# Mutating a minibinder against an HTH hxlR-type protein

A phenylalanine on a target helix stands out at this site, with aromatic and aliphatic side chains of the binder gathered around its ring. The target is an HTH hxlR-type domain-containing protein from Euryarchaeota, and the binder is a three-helix miniprotein of 66 residues. All structures and binding effects here are inferred by computation, and none is measured.

Target sequence: MKSEKESKCNVDEYVEVFGSKWNLIIISHLWENTLRYTELQKRMNGINAKTITTHLRKLEEHAIIERKVYAEVPPRVEYSLTERGKALLPVLGAMSEWSKKNPLLKMTDSEANGKTEI

Starting binder: SELTREVDELFNSPEWQGLMAEIRAVEAAPPEAGSPERRFRILLAALARIFLLFLDFLERWERRNQ

Each round compares a binder variant with the reference, the best design so far. Mutated positions always belong to the binder.

## Round 1: A to M at position 45

Per the calculation, A to M at position 45 appears to compromise binding. Binder A45, in helix 3, has no lasting contact with the target, and the methionine variant cannot be placed reliably. No lost contact explains the result, and the starting design remains the reference.

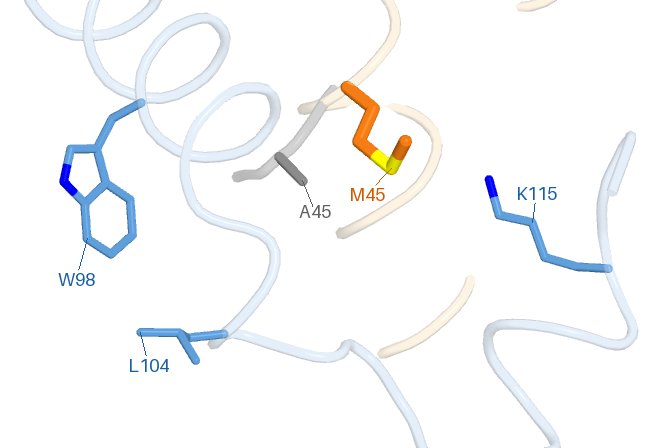
A to M at position 45 near target W98, L104 and K115, with the old side chain gray, the new one orange and target residues blue. The close-ups each come from a single predicted structure, whose polar contacts are dashed; only those that persist from model to model count as bonds in the text.

## Round 2: I to M at position 50, L to Y at position 52

With I to M at position 50 and L to Y at position 52, the binder is predicted to bind better. Both helix 3 positions keep their partners, target F18 and S96 respectively, while binder F40 gains target C9. Flexible methionine may fit the F18 ring better than branched isoleucine, but the two effects cannot be separated. Both mutations carry forward.

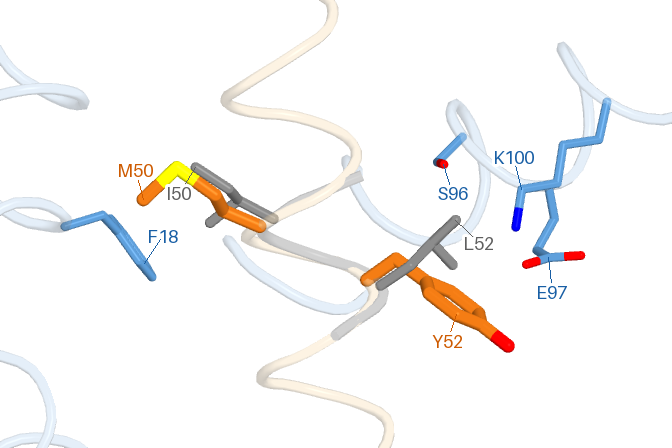
I to M at position 50 and L to Y at position 52, with target F18, S96, E97 and K100.

## Round 3: L to M at position 47

Under L to M at position 47, predicted affinity moves sharply downward. Binder L47, in helix 3, nestles against target V11, Y14 and V15, whereas the variant has no dependable binding mode. Both side chains are hydrophobic, so this patch probably depends on leucine's branched shape. L47 stays.

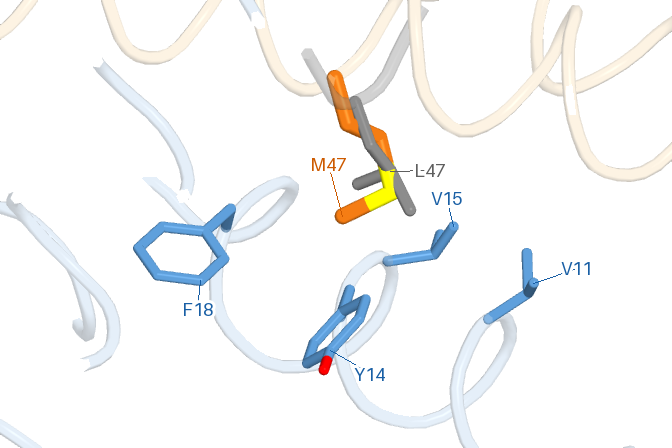
L to M at position 47, with target V11, Y14, V15 and F18.

## Round 4: M to L at position 20, E to M at position 62

For M to L at position 20 with E to M at position 62, the computed verdict is favorable. In helix 3, binder E62 lies near the like-charged target E32, while M62 rests against target W31. In helix 2, binder M20 contacts target G19, while L20 only grazes target F18 and G19. Trading repulsion for nonpolar contact plausibly helps, though neither mutation is tested alone. Both enter the reference.

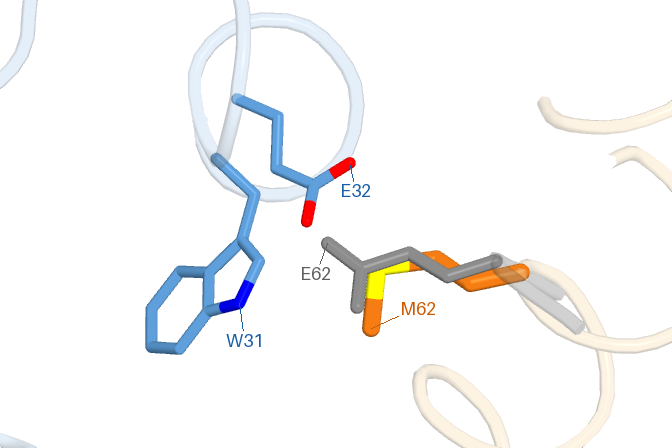
E to M at position 62, with target W31 and E32.

## Round 5: L to S at position 3

Per the calculation, L to S at position 3 appears to compromise binding severely. Binder L3 sets the start of helix 1 against target S28 and H29, and with serine the placement of the binder becomes uncertain. A short polar side chain probably cannot cover that surface. The reference is unchanged.

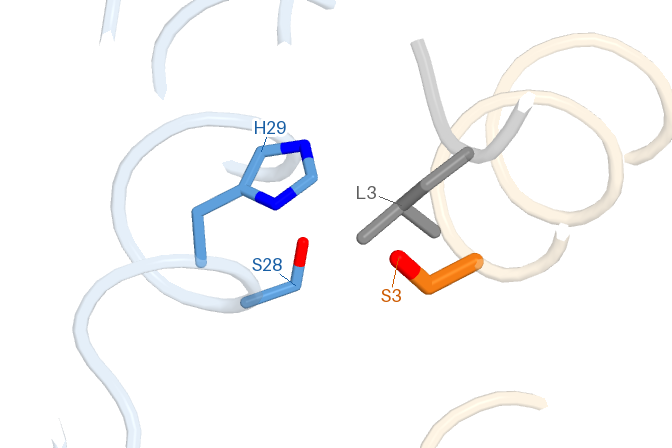
L to S at position 3, with target S28 and H29.

## Round 6: F to Q at position 11, A to K at position 45

With F to Q at position 11 and A to K at position 45, the binder is expected to bind far worse. Binder F11, in helix 1, spans target G19, S20, K21 and L24, while binder A45 just brushes target L104. The variant yields no trustworthy complex. Losing the ring may be costly, but round 1 suggests that a long side chain at 45 could also hurt. Neither is kept.

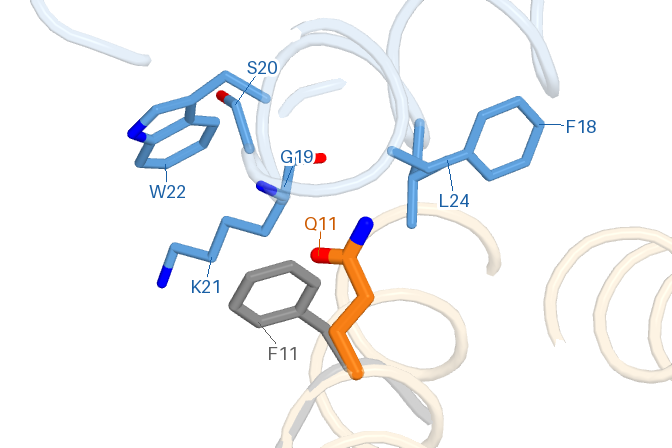
F to Q at position 11, overlaid on the earlier pose, with target F18, G19, S20, K21 and L24.

## Round 7: I to F at position 23

Under I to F at position 23, modelled affinity moves downward. Binder I23, in helix 2, touches target V15, and phenylalanine reaches target V11 as well. Binder L20 gains target G19, but binder L43 loses target V11 and binder M50 loses target F18. The larger ring seems to displace its neighbors, and I23 stays.

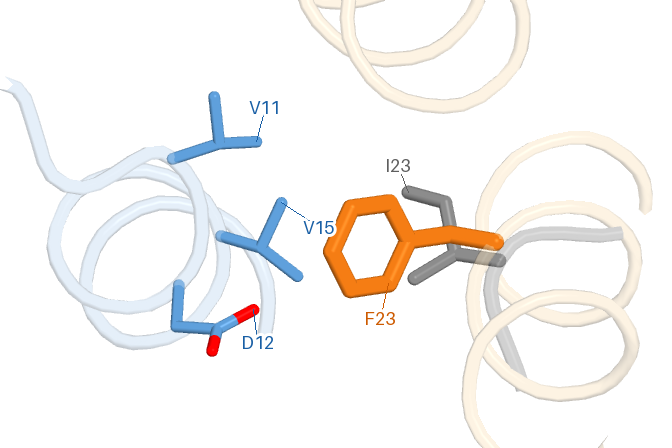
I to F at position 23, the old binder overlaid on the new pose, with target V11, D12 and V15.

## Round 8: F to Y at position 11, L to M at position 20

For F to Y at position 11 with L to M at position 20, the predicted verdict is strongly unfavorable. Binder Y11 keeps the ring's contacts and adds a hydrogen bond to the target F18 backbone. Position 20 now skims target V15 instead of F18 and G19. The binder shifts, gaining some packing elsewhere, but its S1 loses hydrogen bonding and packing with target R43, which may outweigh the gains. The pair is dropped.

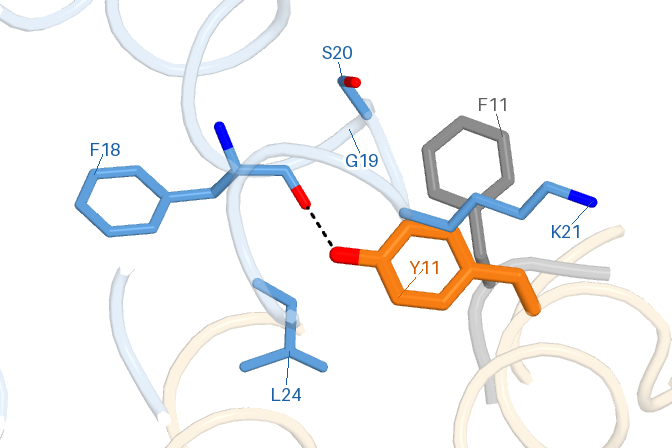
F to Y at position 11, with target F18, G19, S20, K21 and L24.

## Round 9: F to A at position 51, F to L at position 54

Per the calculation, F to A at position 51 with F to L at position 54 appears to compromise binding. In helix 3, binder F51 contacts target Y14, F18 and L92; alanine touches target L92 and M95 and hydrogen bonds to Y14 through its backbone. Position 54 keeps target F18 and L24 but trades S28 for L92. The binder moves and its S1 releases target R43, perhaps because removing both rings reseats the helix. The reference stands.

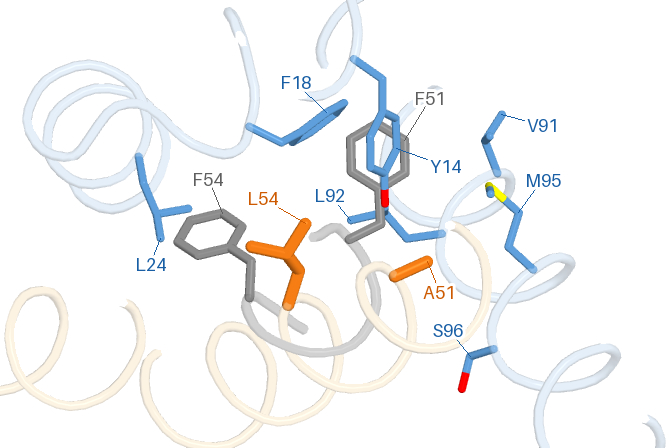
F to A at position 51 and F to L at position 54, with target Y14, F18, L24, L92 and M95.

## Round 10: R to K at position 49

With R to K at position 49, the binder is predicted to bind about equally well. Neither side chain at this helix 3 position holds a steady target contact, and the charge is conserved. The pose shifts and binder W16 gains a hydrogen bond to the target F18 backbone, without clear benefit. R49 stays.

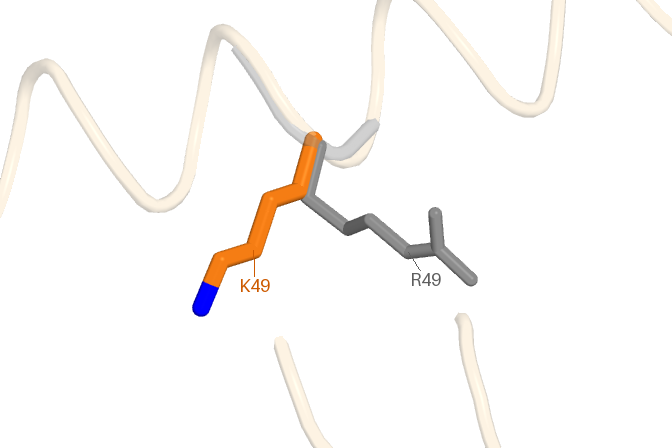
R to K at position 49, the old binder overlaid on the new pose, with no target residue near enough to draw.

## Round 11: F to Y at position 11

Under F to Y at position 11 alone, computed affinity hardly moves. Tyrosine still covers target G19, S20 and K21, losing L24 but hydrogen bonding to the G19 backbone. Since it is tolerated, the drop in round 8 likely comes from methionine at 20 or from the combination. The reference keeps F11.

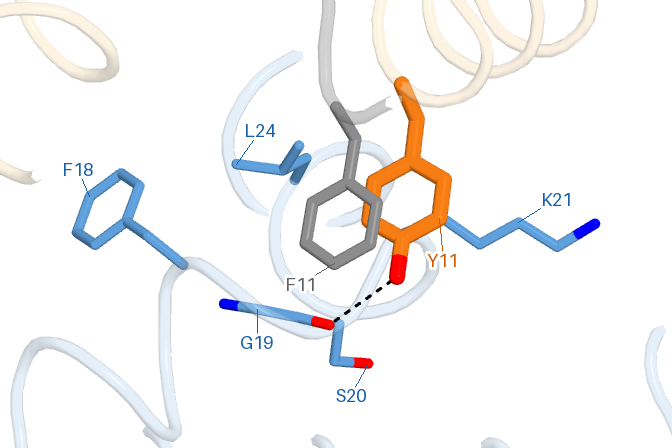
F to Y at position 11, beside target F18, G19, S20, K21 and L24.

## Round 12: L to K at position 43

Looking at L to K at position 43, the predicted verdict is favorable. Binder L43, in helix 3, leans on target V11. Lysine preserves that contact and adds a salt bridge to target D12, so its hydrocarbon stem and charged tip seem to suit this mixed surface. Elsewhere, binder L20 gains target G19 and binder F11 loses target L24. K43 joins the reference.

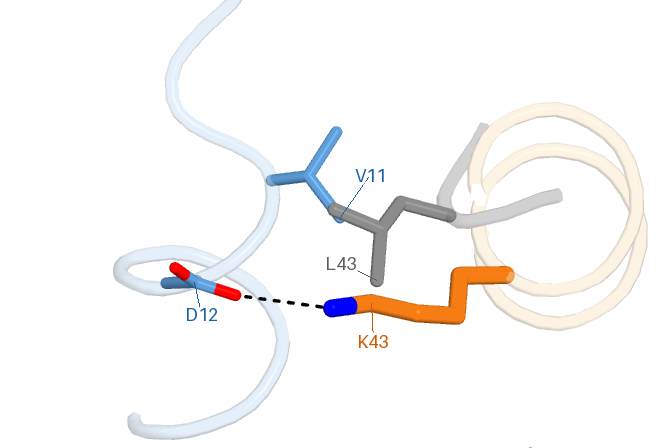
L to K at position 43, with target V11 and D12.

## Round 13: A to S at position 48

Per the calculation, A to S at position 48 appears to be neutral. Binder A48, in helix 3, sits against target S96, whereas serine lightly touches target L92. The size change is small and the hydroxyl finds no hydrogen bond to the target, which may explain the tie. A48 stays.

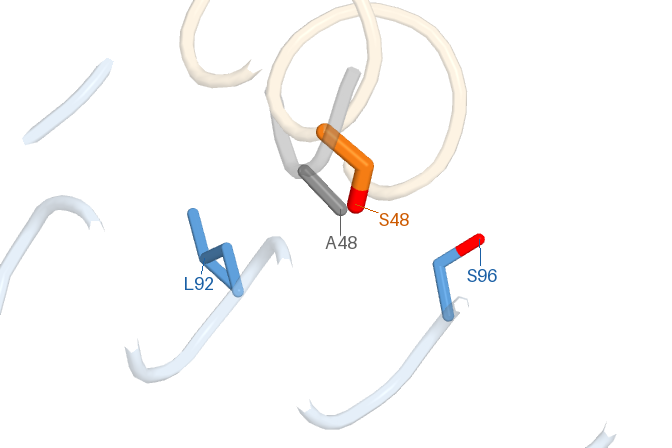
A to S at position 48, with target L92 and S96.

## Round 14: F to A at position 51, F to L at position 54, with K43 present

If F to A at position 51 and F to L at position 54 are made in the current reference, the binder is expected to bind far worse. The new side chains find the same partners as in round 9, and position 54 gives up target I27, S28 and L89. The binder shifts again. Helix 1 gains some packing, but binder S1 and T4 lose hydrogen bonds to target R43, and T4 also loses its bond to target H29. The pair is set aside.

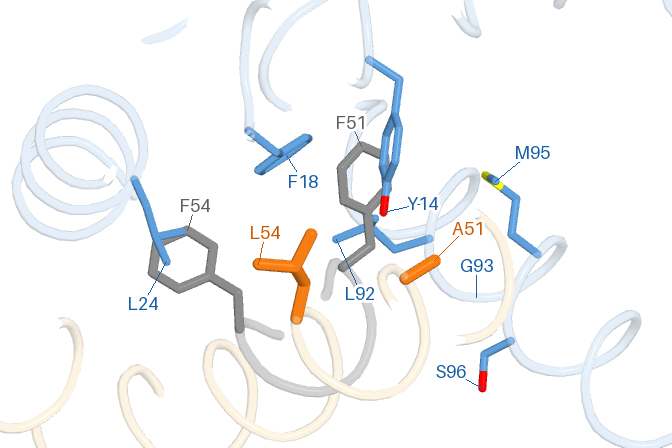
F to A at position 51 and F to L at position 54, beside target Y14, F18, L24, L92 and M95.

## Round 15: F to Q at position 54, W to K at position 61

Under F to Q at position 54 and W to K at position 61, predicted affinity falls steeply. Binder F54 lies among target F18, L24, I27, S28 and L89, while binder W61, further along helix 3, has no stable target partner. The variant cannot be positioned with confidence. A polar amide in a largely nonpolar pocket is the likelier cause, though it is not isolated. Neither mutation carries forward.

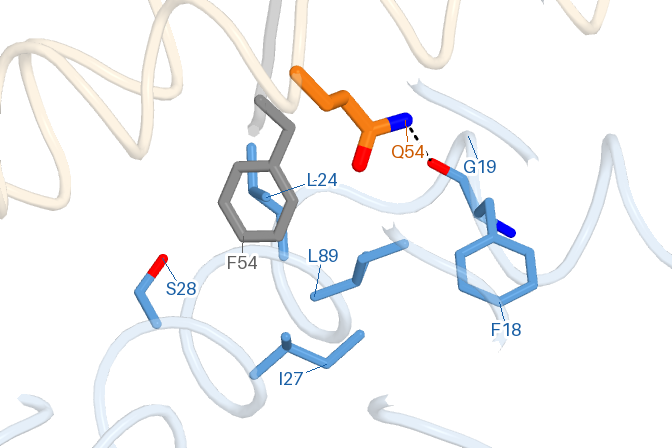
F to Q at position 54, with target F18, L24, I27, S28 and L89.

## Round 16: R to Y at position 49

Looking at R to Y at position 49, the computed verdict is neutral. In this reference, binder R49 lies near the positive target K100. Tyrosine removes that pairing and its backbone hydrogen bonds to target S96, but binder F54 loses target L89. These changes may cancel, and R49 remains.

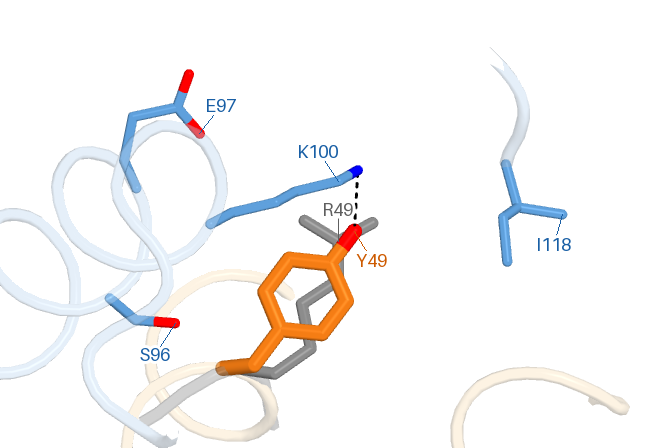
R to Y at position 49, with target S96, E97, K100 and I118.

## Round 17: F to A at position 51

Per the calculation, F to A at position 51 alone appears to boost binding greatly. Alanine gives up target Y14 but keeps F18, L89 and L92. Binder L47 gains target F18, binder A48 gains target M95 and binder F11 regains target L24, although binder F54 loses target F18. The small side chain may let helix 3 settle more closely.

This variant becomes the reference. It differs from that of round 14 only at position 54, so alongside A51, phenylalanine there is strongly favored over leucine.

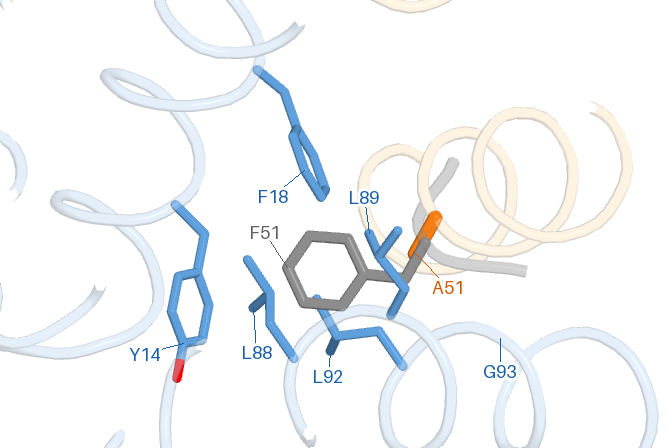
F to A at position 51, with target Y14, F18, L89 and L92.

## Round 18: L to Y at position 55

With L to Y at position 55, the binder is predicted to bind about as well as before. Either side chain reaches from helix 3 to target W31, L89 and P90. The site seems to have room for a ring without rewarding it, and L55 stays.

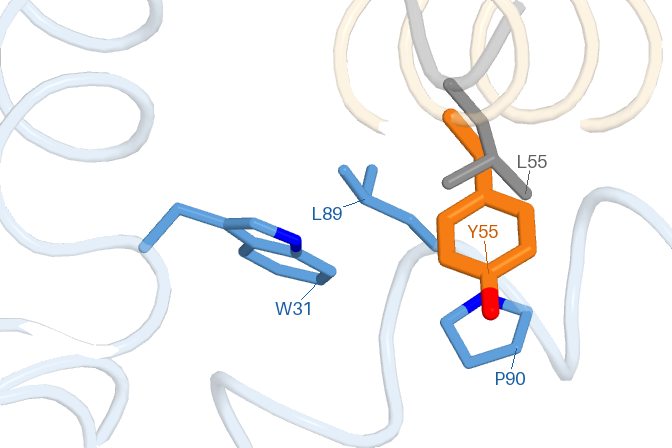
L to Y at position 55, with target W31, L89 and P90.

## The resulting design

The best design is that of round 17: SELTREVDELFNSPEWQGLLAEIRAVEAAPPEAGSPERRFRIKLAALARMAYLFLDFLERWMRRNQ

It carries L20, K43, M50, A51, Y52 and M62. It is predicted to bind far better than the start, and its interface is modelled with confidence.

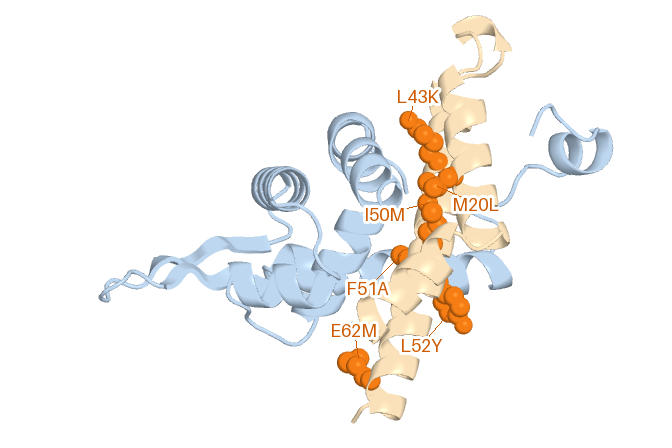
The whole final complex, with the target pale blue, the binder pale orange and side chains that differ from the start as orange spheres.

## What this target wants from a binder

The predictions favor a closely fitted nonpolar face on helix 3, across target F18 and its neighbors. That means leucine at 47 against target V11, Y14 and V15, and a small alanine at 51 paired with phenylalanine at 54. Binder W16 and M50 also surround target F18.

Along helix 1, they favor leucine at 3 and an aromatic ring at 11, in a pose that preserves the hydrogen bonds from binder S1 and T4 to target R43. Near the target's acidic residues, they favor lysine at 43 beside target D12 and, less certainly, uncharged methionine at 62, tested only together with leucine at 20. Positions 48, 49 and 55 tolerate the substitutions tried.

The predictions argue against long side chains at 45, phenylalanine at 23, methionine at 47, serine at 3 and giving up the ring at 54.